# Substitutions in a nanobody modelled against hyaluronan and proteoglycan link protein 2

The starting design was a nanobody (VHH) modelled against a largely β-strand surface on the Ig-like V-type domain of human hyaluronan and proteoglycan link protein 2.

Target: PHYLLPPIHEVIHSHRGATATLPCVLGTTPPSYKVRWSKVEPGELRETLILITNGLHARGYGPLGGRARMRRGHRLDASLVIAGVRLEDEGRYRCELINGIEDESVALTLS

Starting nanobody: QVQLVESGGGLVQPGRSLRLSCAASGYTVSSLRNAWYRQAPGKQRELVASIYPDGDTRYADSVKGRFTISRDNGKNTVYLQMNSLKPEDTAVYYCNVYYSEYWGQGTQVTVSS

Structure prediction before any mutation:
């Protein structure tokens, strides 16, 4: 009874200047939800908020927030798109679904 | 290495208060999501409260208005203030950091006449 689908690949490979997509896809729509994207820097045990969305509107945060957006056109698609990938974007990313019942999340590595 | 040590549990009467503490080492409490979970006998572990690096907090509906999560960065400690305790709050309370990655040993809270 989980809303988030596990990603096919946990490691997303990219290069400088490319556009990277970090998948976070729902199998069915929860009654209400909010998605919170964050990044954990390698080796630092510190997470930084990137973006919060309720499926209709998204708000970016911090240095990555200006280059990150939701993949558009899908109510079941909370995937994060990072434009102009830089070396400092490497790391661990987490998509957390906040639905008021239980916490669900998926984690991905951008390499 | 991350270590989490809970304290402050005990036996209390309904309507009373307790304050739980989670002393953390190996990370800075303001840098990651910290949360309290609880598990009553025969039930699944459930989220009680969470606090995010940006200061945002979330609460389970069953405790909203009665419990408050907070942190003291100087002591690297996360707290759960539990007011107006009810018998259904009886459970082992666990401190958690970074979702399901790190857990404390738990502290028992029993609310009973």
């Amino acid at each position: 009874p989980h809303y988030l689908l596990p990603p096919i690949h946990e490691v997303i490979h990219s290069h400088r200047g490319a556009t990277a997509t970090l998948p976070c896809v729902l199998g069915t729509t929860p009654p209400s939800y909010k998605v919170r994207w964050s990044k954990v820097e390698p080796g630092e045990l510190r997470e930084t908020l990137i973006l919060i969305t309720n499926g209709l509107h998204a708000r970016g945060y911090g240095p990555l927030g200006g280059r990150a957006r939701m993949r558009r056109g899908h109510r079941l698609d909370a995937s994060l798109v990072i434009a102009g990938v830089r070396l400092e974007d490497e790391g661990r990313y987490r998509c957390e679904l906040i639905n008021g019942i239980e916490d669900e999340s998926v984690a991905l590595t951008l390499s | 290495q991350v270590q989490l040590v809970e304290s402050g549990g005990g036996l209390v009467q309904p309507g009373r208060s307790l304050r739980l503490s989670c002393a953390a080492s190996g990370y800075t409490v303001s840098s990651l999501r910290n949360a309290w979970y609880r598990q009553a006998p025969g039930k699944q572990r459930e989220l009680v409260a969470s606090i995010y690096p940006d200061g945002d907090t979330r609460y389970a509906d069953s405790v909203k208005g009665r419990f408050t999560i907070s942190r003291d960065n100087g002591k690297n400690t996360v707290y759960l203030q539990m007011n107006s305790l009810k018998p259904e709050d009886t459970a082992v309370y666990y401190c958690n950091v970074y979702y399901s990655e790190y857990w404390g040993q738990g502290t028992q809270v029993t609310v009973s006449s």

Both chains are numbered sequentially, without an antibody numbering scheme. Every structure and binding outcome described here was computed rather than measured.

The nanobody's CDR1 lay along target L45, R46 and E47, and its R33 formed salt bridges with target E96 and D103. CDR2 reached target R36, E96 and I98, while CDR3 touched target V40, R94 and E96. Each mutant was compared with the parent sequence, meaning the best design up to that point.

## 1. R58V

R58 in CDR2 packed against target I98, close to the positive charge of target K34. Predicted binding was much stronger with valine, and this mutant became the parent sequence. V58 kept the I98 contact, and nanobody D56 gained a salt bridge with K34. The nanobody's D61 also formed a backbone hydrogen bond with target G100. Removing the arginine probably relieved charge repulsion while preserving nonpolar packing.

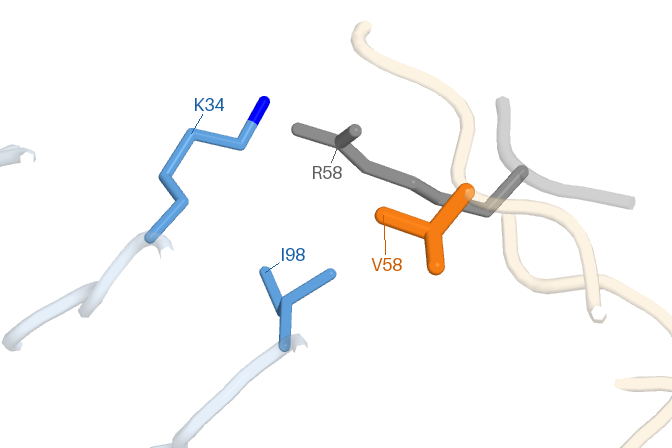
R58V beside target K34 and I98, with the old side chain in gray, the new one in orange and target residues in blue. Only one of the repeated predictions is pictured each time, with dashes for its possible hydrogen bonds; only those that persist from model to model count as bonds in the text.

## 2. D56T + Y99T

D56 in CDR2 formed salt bridges with target K34 and R36, and Y99 in CDR3 rested on target R94. The pair was computed to be strongly unfavorable and was discarded. The mutant could not be placed reliably on the target. Threonine offers neither aspartate's charge nor tyrosine's reach, so either loss could have mattered.

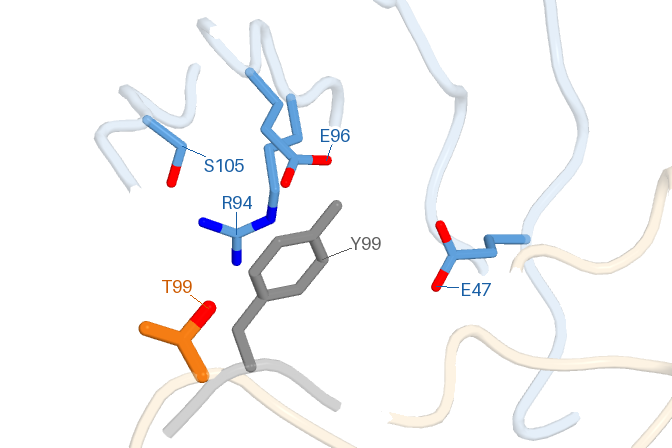
Y99T overlaid on the parent's pose, with target E47, R94, E96 and S105.

## 3. L32I + D54E

L32 in CDR1 lay against target L45, R46 and E47, while D54 in CDR2 paired with target R36. Predicted binding was improved, and both substitutions were carried forward. I32 kept the same neighbors, and the longer E54 retained the salt bridge while reaching target L49. Nanobody Y98 and Y102 gained contact with L45, although D56 lost its salt bridges. The added packing may explain the gain, but neither substitution was tested alone.

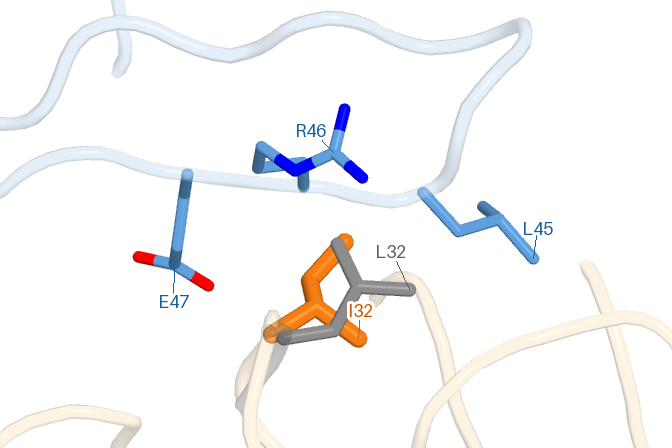
L32I with target L45, R46 and E47.

## 4. Y27F + Y59F

Y27 in CDR1 packed against target L45, whereas Y59 in CDR2 only grazed target G100. The substitutions were predicted to be roughly neutral, so the parent sequence stayed. Both phenylalanines made the same contacts as the tyrosines, suggesting that neither hydroxyl contributed much.

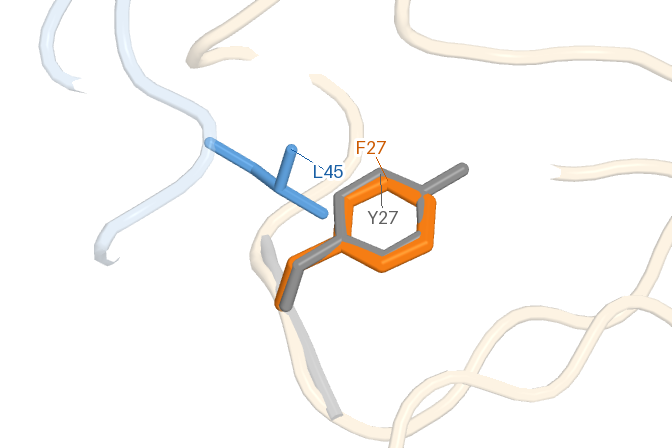
Y27F beside target L45.

## 5. P53R + E54Q

In CDR2, P53 touched target E47, and E54 engaged target R36 and L49. This mutant was far less likely to bind, by the model, and was dropped. No dependable binding arrangement emerged. Glutamine cannot form the salt bridge, and replacing proline with arginine may have loosened the loop while adding positive charge near R36.

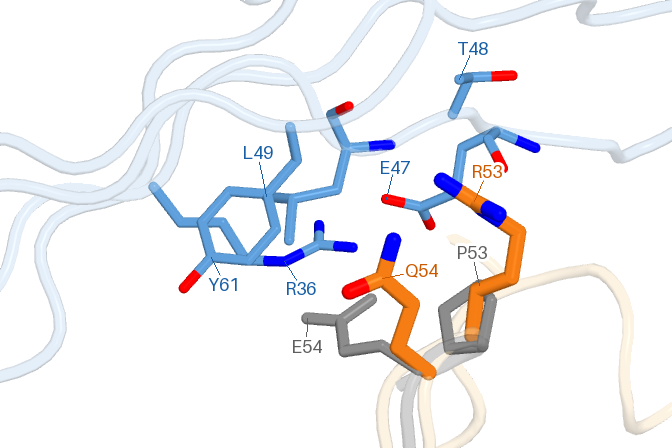
P53R + E54Q overlaid on the parent's pose, with target R36, E47, T48, L49 and Y61.

## 6. Y59S + Y98G

Y59 lay at the edge of the interface by target G100, and Y98 in CDR3 covered target V40, P42 and L45. The combination was computed to be favorable and became the parent sequence. S59 remained peripheral and G98 just brushed target R94, but nanobody V2 and V97 now packed against L45. Removing the ring at 98 may have let these residues settle closer, although a contribution from S59 could not be excluded.

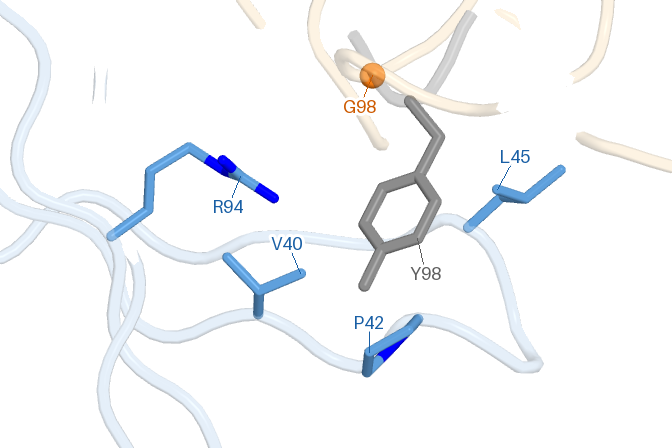
Y98G with target V40, P42, L45 and R94.

## 7. Y52F

Y52 in CDR2 packed against target R36 and E96 and hydrogen-bonded to E96. Predicted binding was sharply reduced, and tyrosine was retained. F52 kept the packing and even reached target I98, but could not form the hydrogen bond. This substitution removed only a hydroxyl, so that group was probably an important partner for the E96 carboxylate.

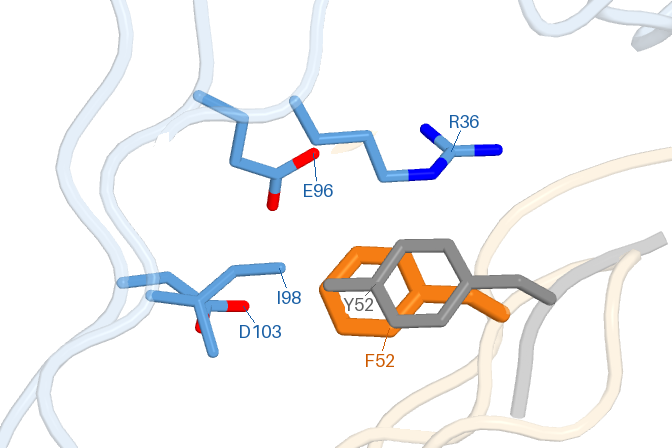
Y52F with target R36, E96, I98 and D103.

## 8. I32L + S59Y

These substitutions restored the starting residues where I32 met target L45, R46 and E47 and S59 skimmed target G100. Predicted binding was weaker, and the parent sequence was kept. The restored residues had the same neighbors, yet nanobody V2, V97 and Y102 all lost contact with L45. Isoleucine's branching may support that cluster, but the paired change left the cause uncertain.

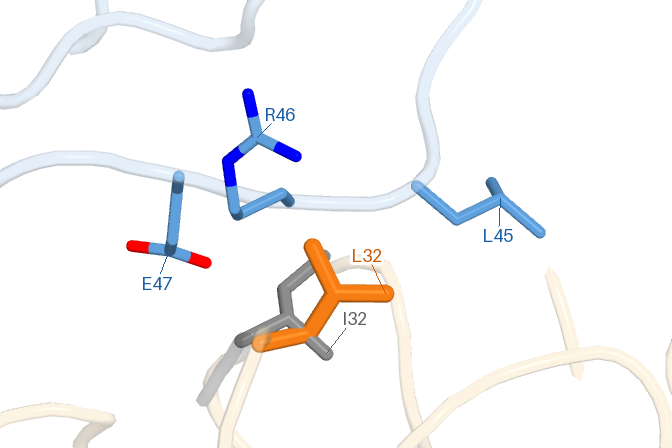
I32L with target L45, R46 and E47.

## 9. I32Y + Y99K

I32 sat against target L45, R46 and E47. Y99 by now packed against target R94, E96 and D103 and hydrogen-bonded to E96. The substitutions were predicted to be highly deleterious and were not kept. The model settled on no trustworthy orientation. A ring may have been too bulky at 32, and lysine may have replaced Y99's broad contact poorly.

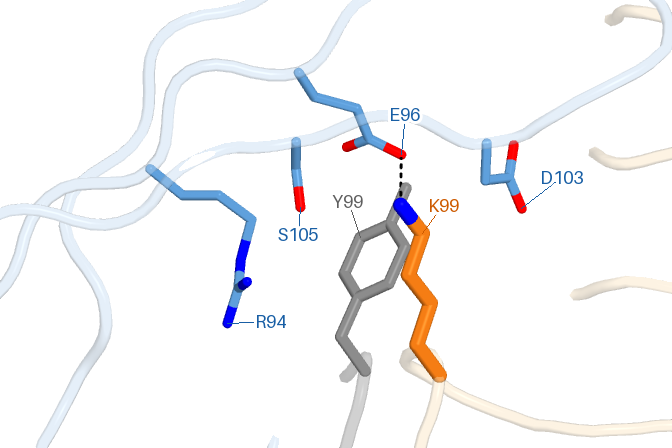
Y99K with target R94, E96, D103 and S105.

## 10. S31E + Y99E

S31 in CDR1 touched target R46 and formed a backbone hydrogen bond with target E47, while Y99 bonded to target E96. The mutant was less likely to bind, by the model, and was set aside. E31 kept its backbone bond and added a salt bridge with R46. E99 hydrogen-bonded to target S105 but sat near the acidic E96 and D103. Repulsion and lost packing there plausibly outweighed the new ion pair.

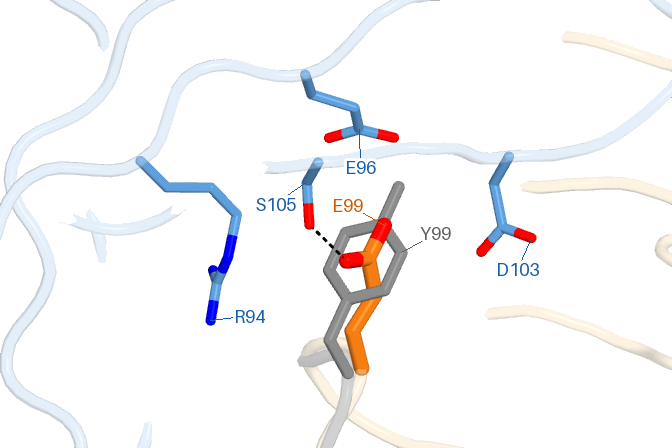
Y99E with target R94, E96, D103 and S105.

## 11. G98V + Y99F

G98 made only glancing contact with target R94, and Y99 lay across target R94, E96 and D103. Predicted binding was much weaker, so neither substitution was adopted. V98 found no stable partner. F99 packed against target R94, E96 and S105 without a hydrogen bond, and nanobody Y52 lost its own bond to E96. The missing hydroxyl or a valine-constrained backbone could have disturbed this polar network.

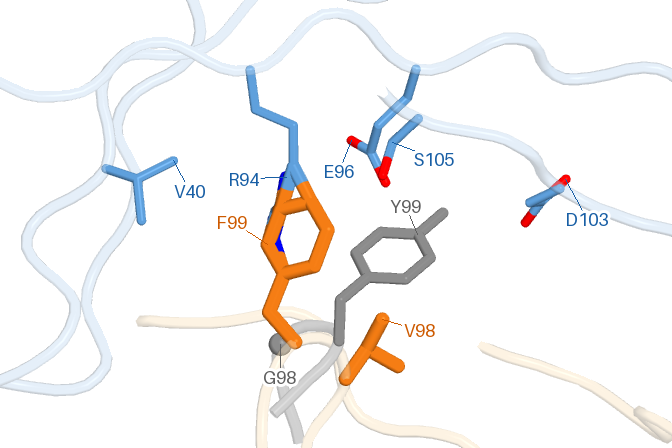
G98V + Y99F with target V40, R94, E96, D103 and S105.

## 12. Y27D + S31P

Y27 rested on target L45, and S31 was joined to target E47 through the backbone. This pair was computed to be very unfavorable and was rejected. D27 made no lasting target contact. P31 still touched target R46 but lost the backbone bond, and nanobody I32 lost contact with R46 and E47. Aspartate is a poor partner for leucine, and proline lacks an amide hydrogen, so both may have loosened CDR1.

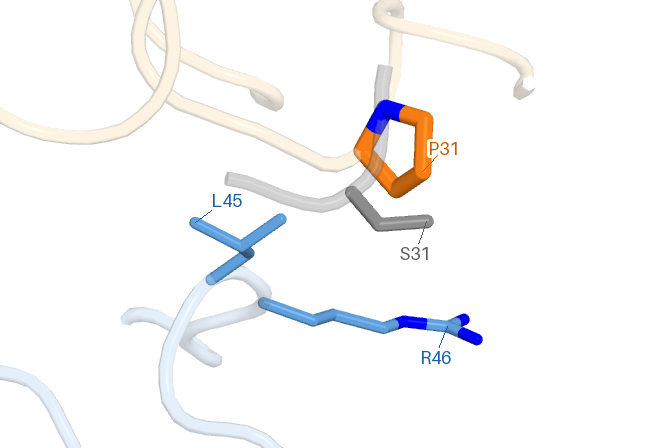
S31P with target L45 and R46.

## 13. E54W + V58W

E54 paired with target R36 and touched target L49, while V58 packed against target I98. Predicted binding was greatly reduced, and the parent sequence remained. The mutant had no well-defined placement. The tryptophans may have crowded CDR2, and the one at 54 also removed the charge complementary to R36.

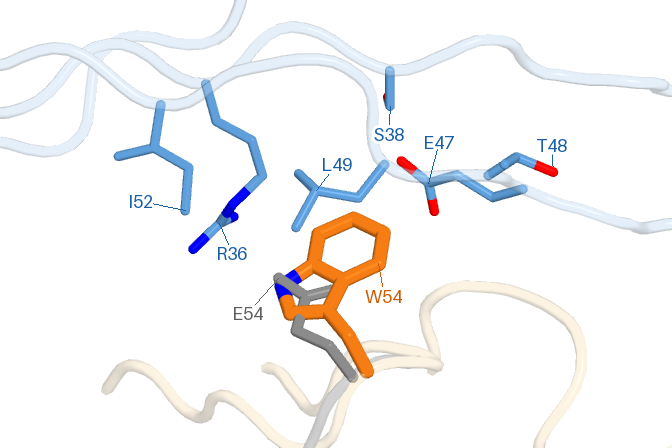
E54W with target R36, S38, E47, T48, L49 and I52.

## 14. Y52T + Y99K

Both tyrosines packed against target E96 and hydrogen-bonded to it. Replacing them was predicted to be severely deleterious, and both were retained. T52 touched only target R36, and K99 bonded to target S105 rather than pairing with the nearby acids. Threonine's hydroxyl was probably too close to the backbone to reach E96, which lost both tyrosine partners.

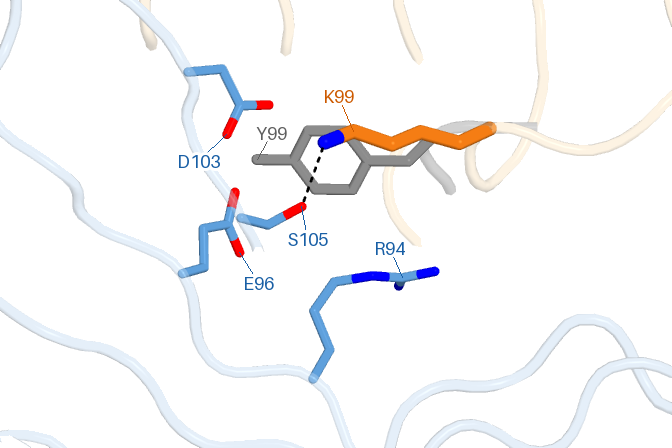
Y99K with target R94, E96, D103 and S105.

## 15. G98A + Y99R

G98 brushed target R94, and Y99 spanned target R94, E96 and D103. Predicted binding was essentially unchanged, and the parent sequence stood. A98 lightly touched target L45 and R94. R99 packed against E96 and formed salt bridges with E96 and D103, but lay near the positive R94. Its flat, hydrogen-donating guanidinium group may have stood in for tyrosine, with repulsion offsetting any gain.

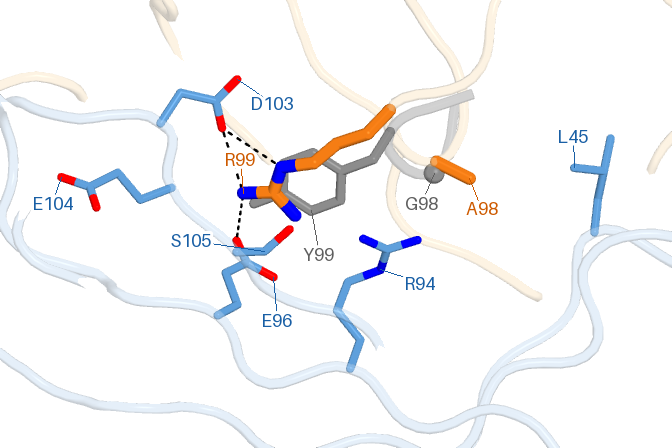
G98A + Y99R with target L45, R94, E96, D103, E104 and S105.

## 16. S31I + I32L

S31 formed its backbone bond with target E47, and I32 packed along target L45, R46 and E47. The mutant was much less likely to bind, by the model, and was discarded. L32 kept those neighbors, but I31 only grazed E47. Nanobody R33 also lost its backbone bond to E47 and its salt bridge with target E96. The bulkier residue at 31 may have displaced the loop, although L32 could have shared responsibility.

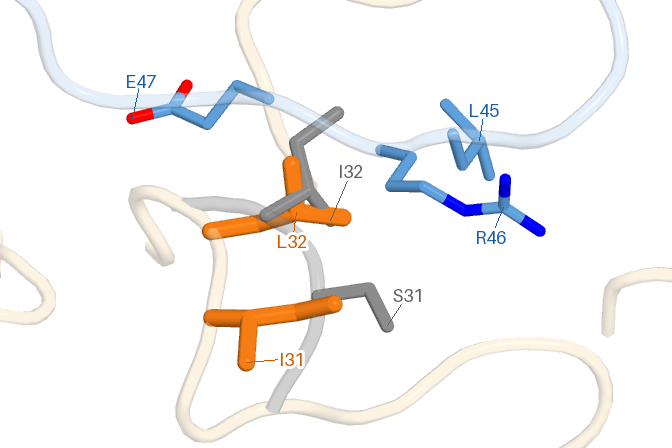
S31I + I32L with target L45, R46 and E47.

## The resulting design

The best design was mutant 6, carrying L32I + D54E + R58V + Y59S + Y98G. Its predicted binding was much stronger than that of the starting design, although the modelled interface was only moderately certain.

Final nanobody: QVQLVESGGGLVQPGRSLRLSCAASGYTVSSIRNAWYRQAPGKQRELVASIYPEGDTVSADSVKGRFTISRDNGKNTVYLQMNSLKPEDTAVYYCNVGYSEYWGQGTQVTVSS

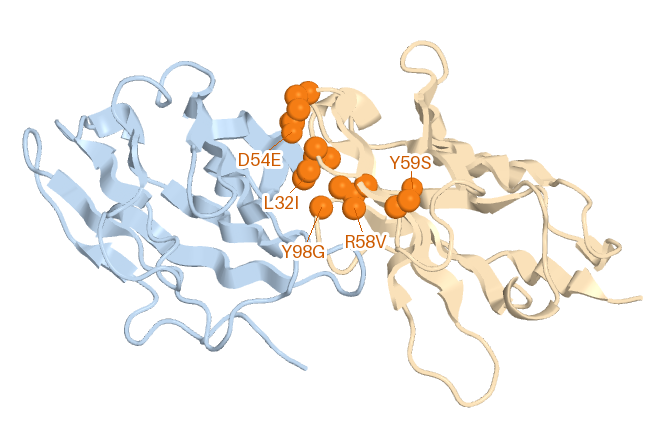
The final complex, with the target in pale blue, the nanobody in pale orange and side chains that differ from the start as orange spheres.

## What the target wants from a binder

The predictions favored hydrogen-bond donors and positive charge around target E96 and D103, supplied by nanobody R33, Y37, Y52 and Y99. The hydroxyl of Y52 had the clearest support. At 99, arginine was the only replacement found in a mutant that matched its parent.

Around target L45, the models favored nonpolar packing from nanobody V2, I32, V97, Y102 and an aromatic residue at 27, with glycine or alanine at 98. They also favored keeping the backbone bonds from nanobody S31 and R33 to target E47. In CDR2, they favored glutamate at 54 facing target R36 and a compact hydrophobic residue at 58 against target I98.

The predictions argued against positive charge near target K34 and, less conclusively because the substitutions came in pairs, against an acid at 27 or 99, proline or isoleucine at 31, and large rings at 32, 54 or 58.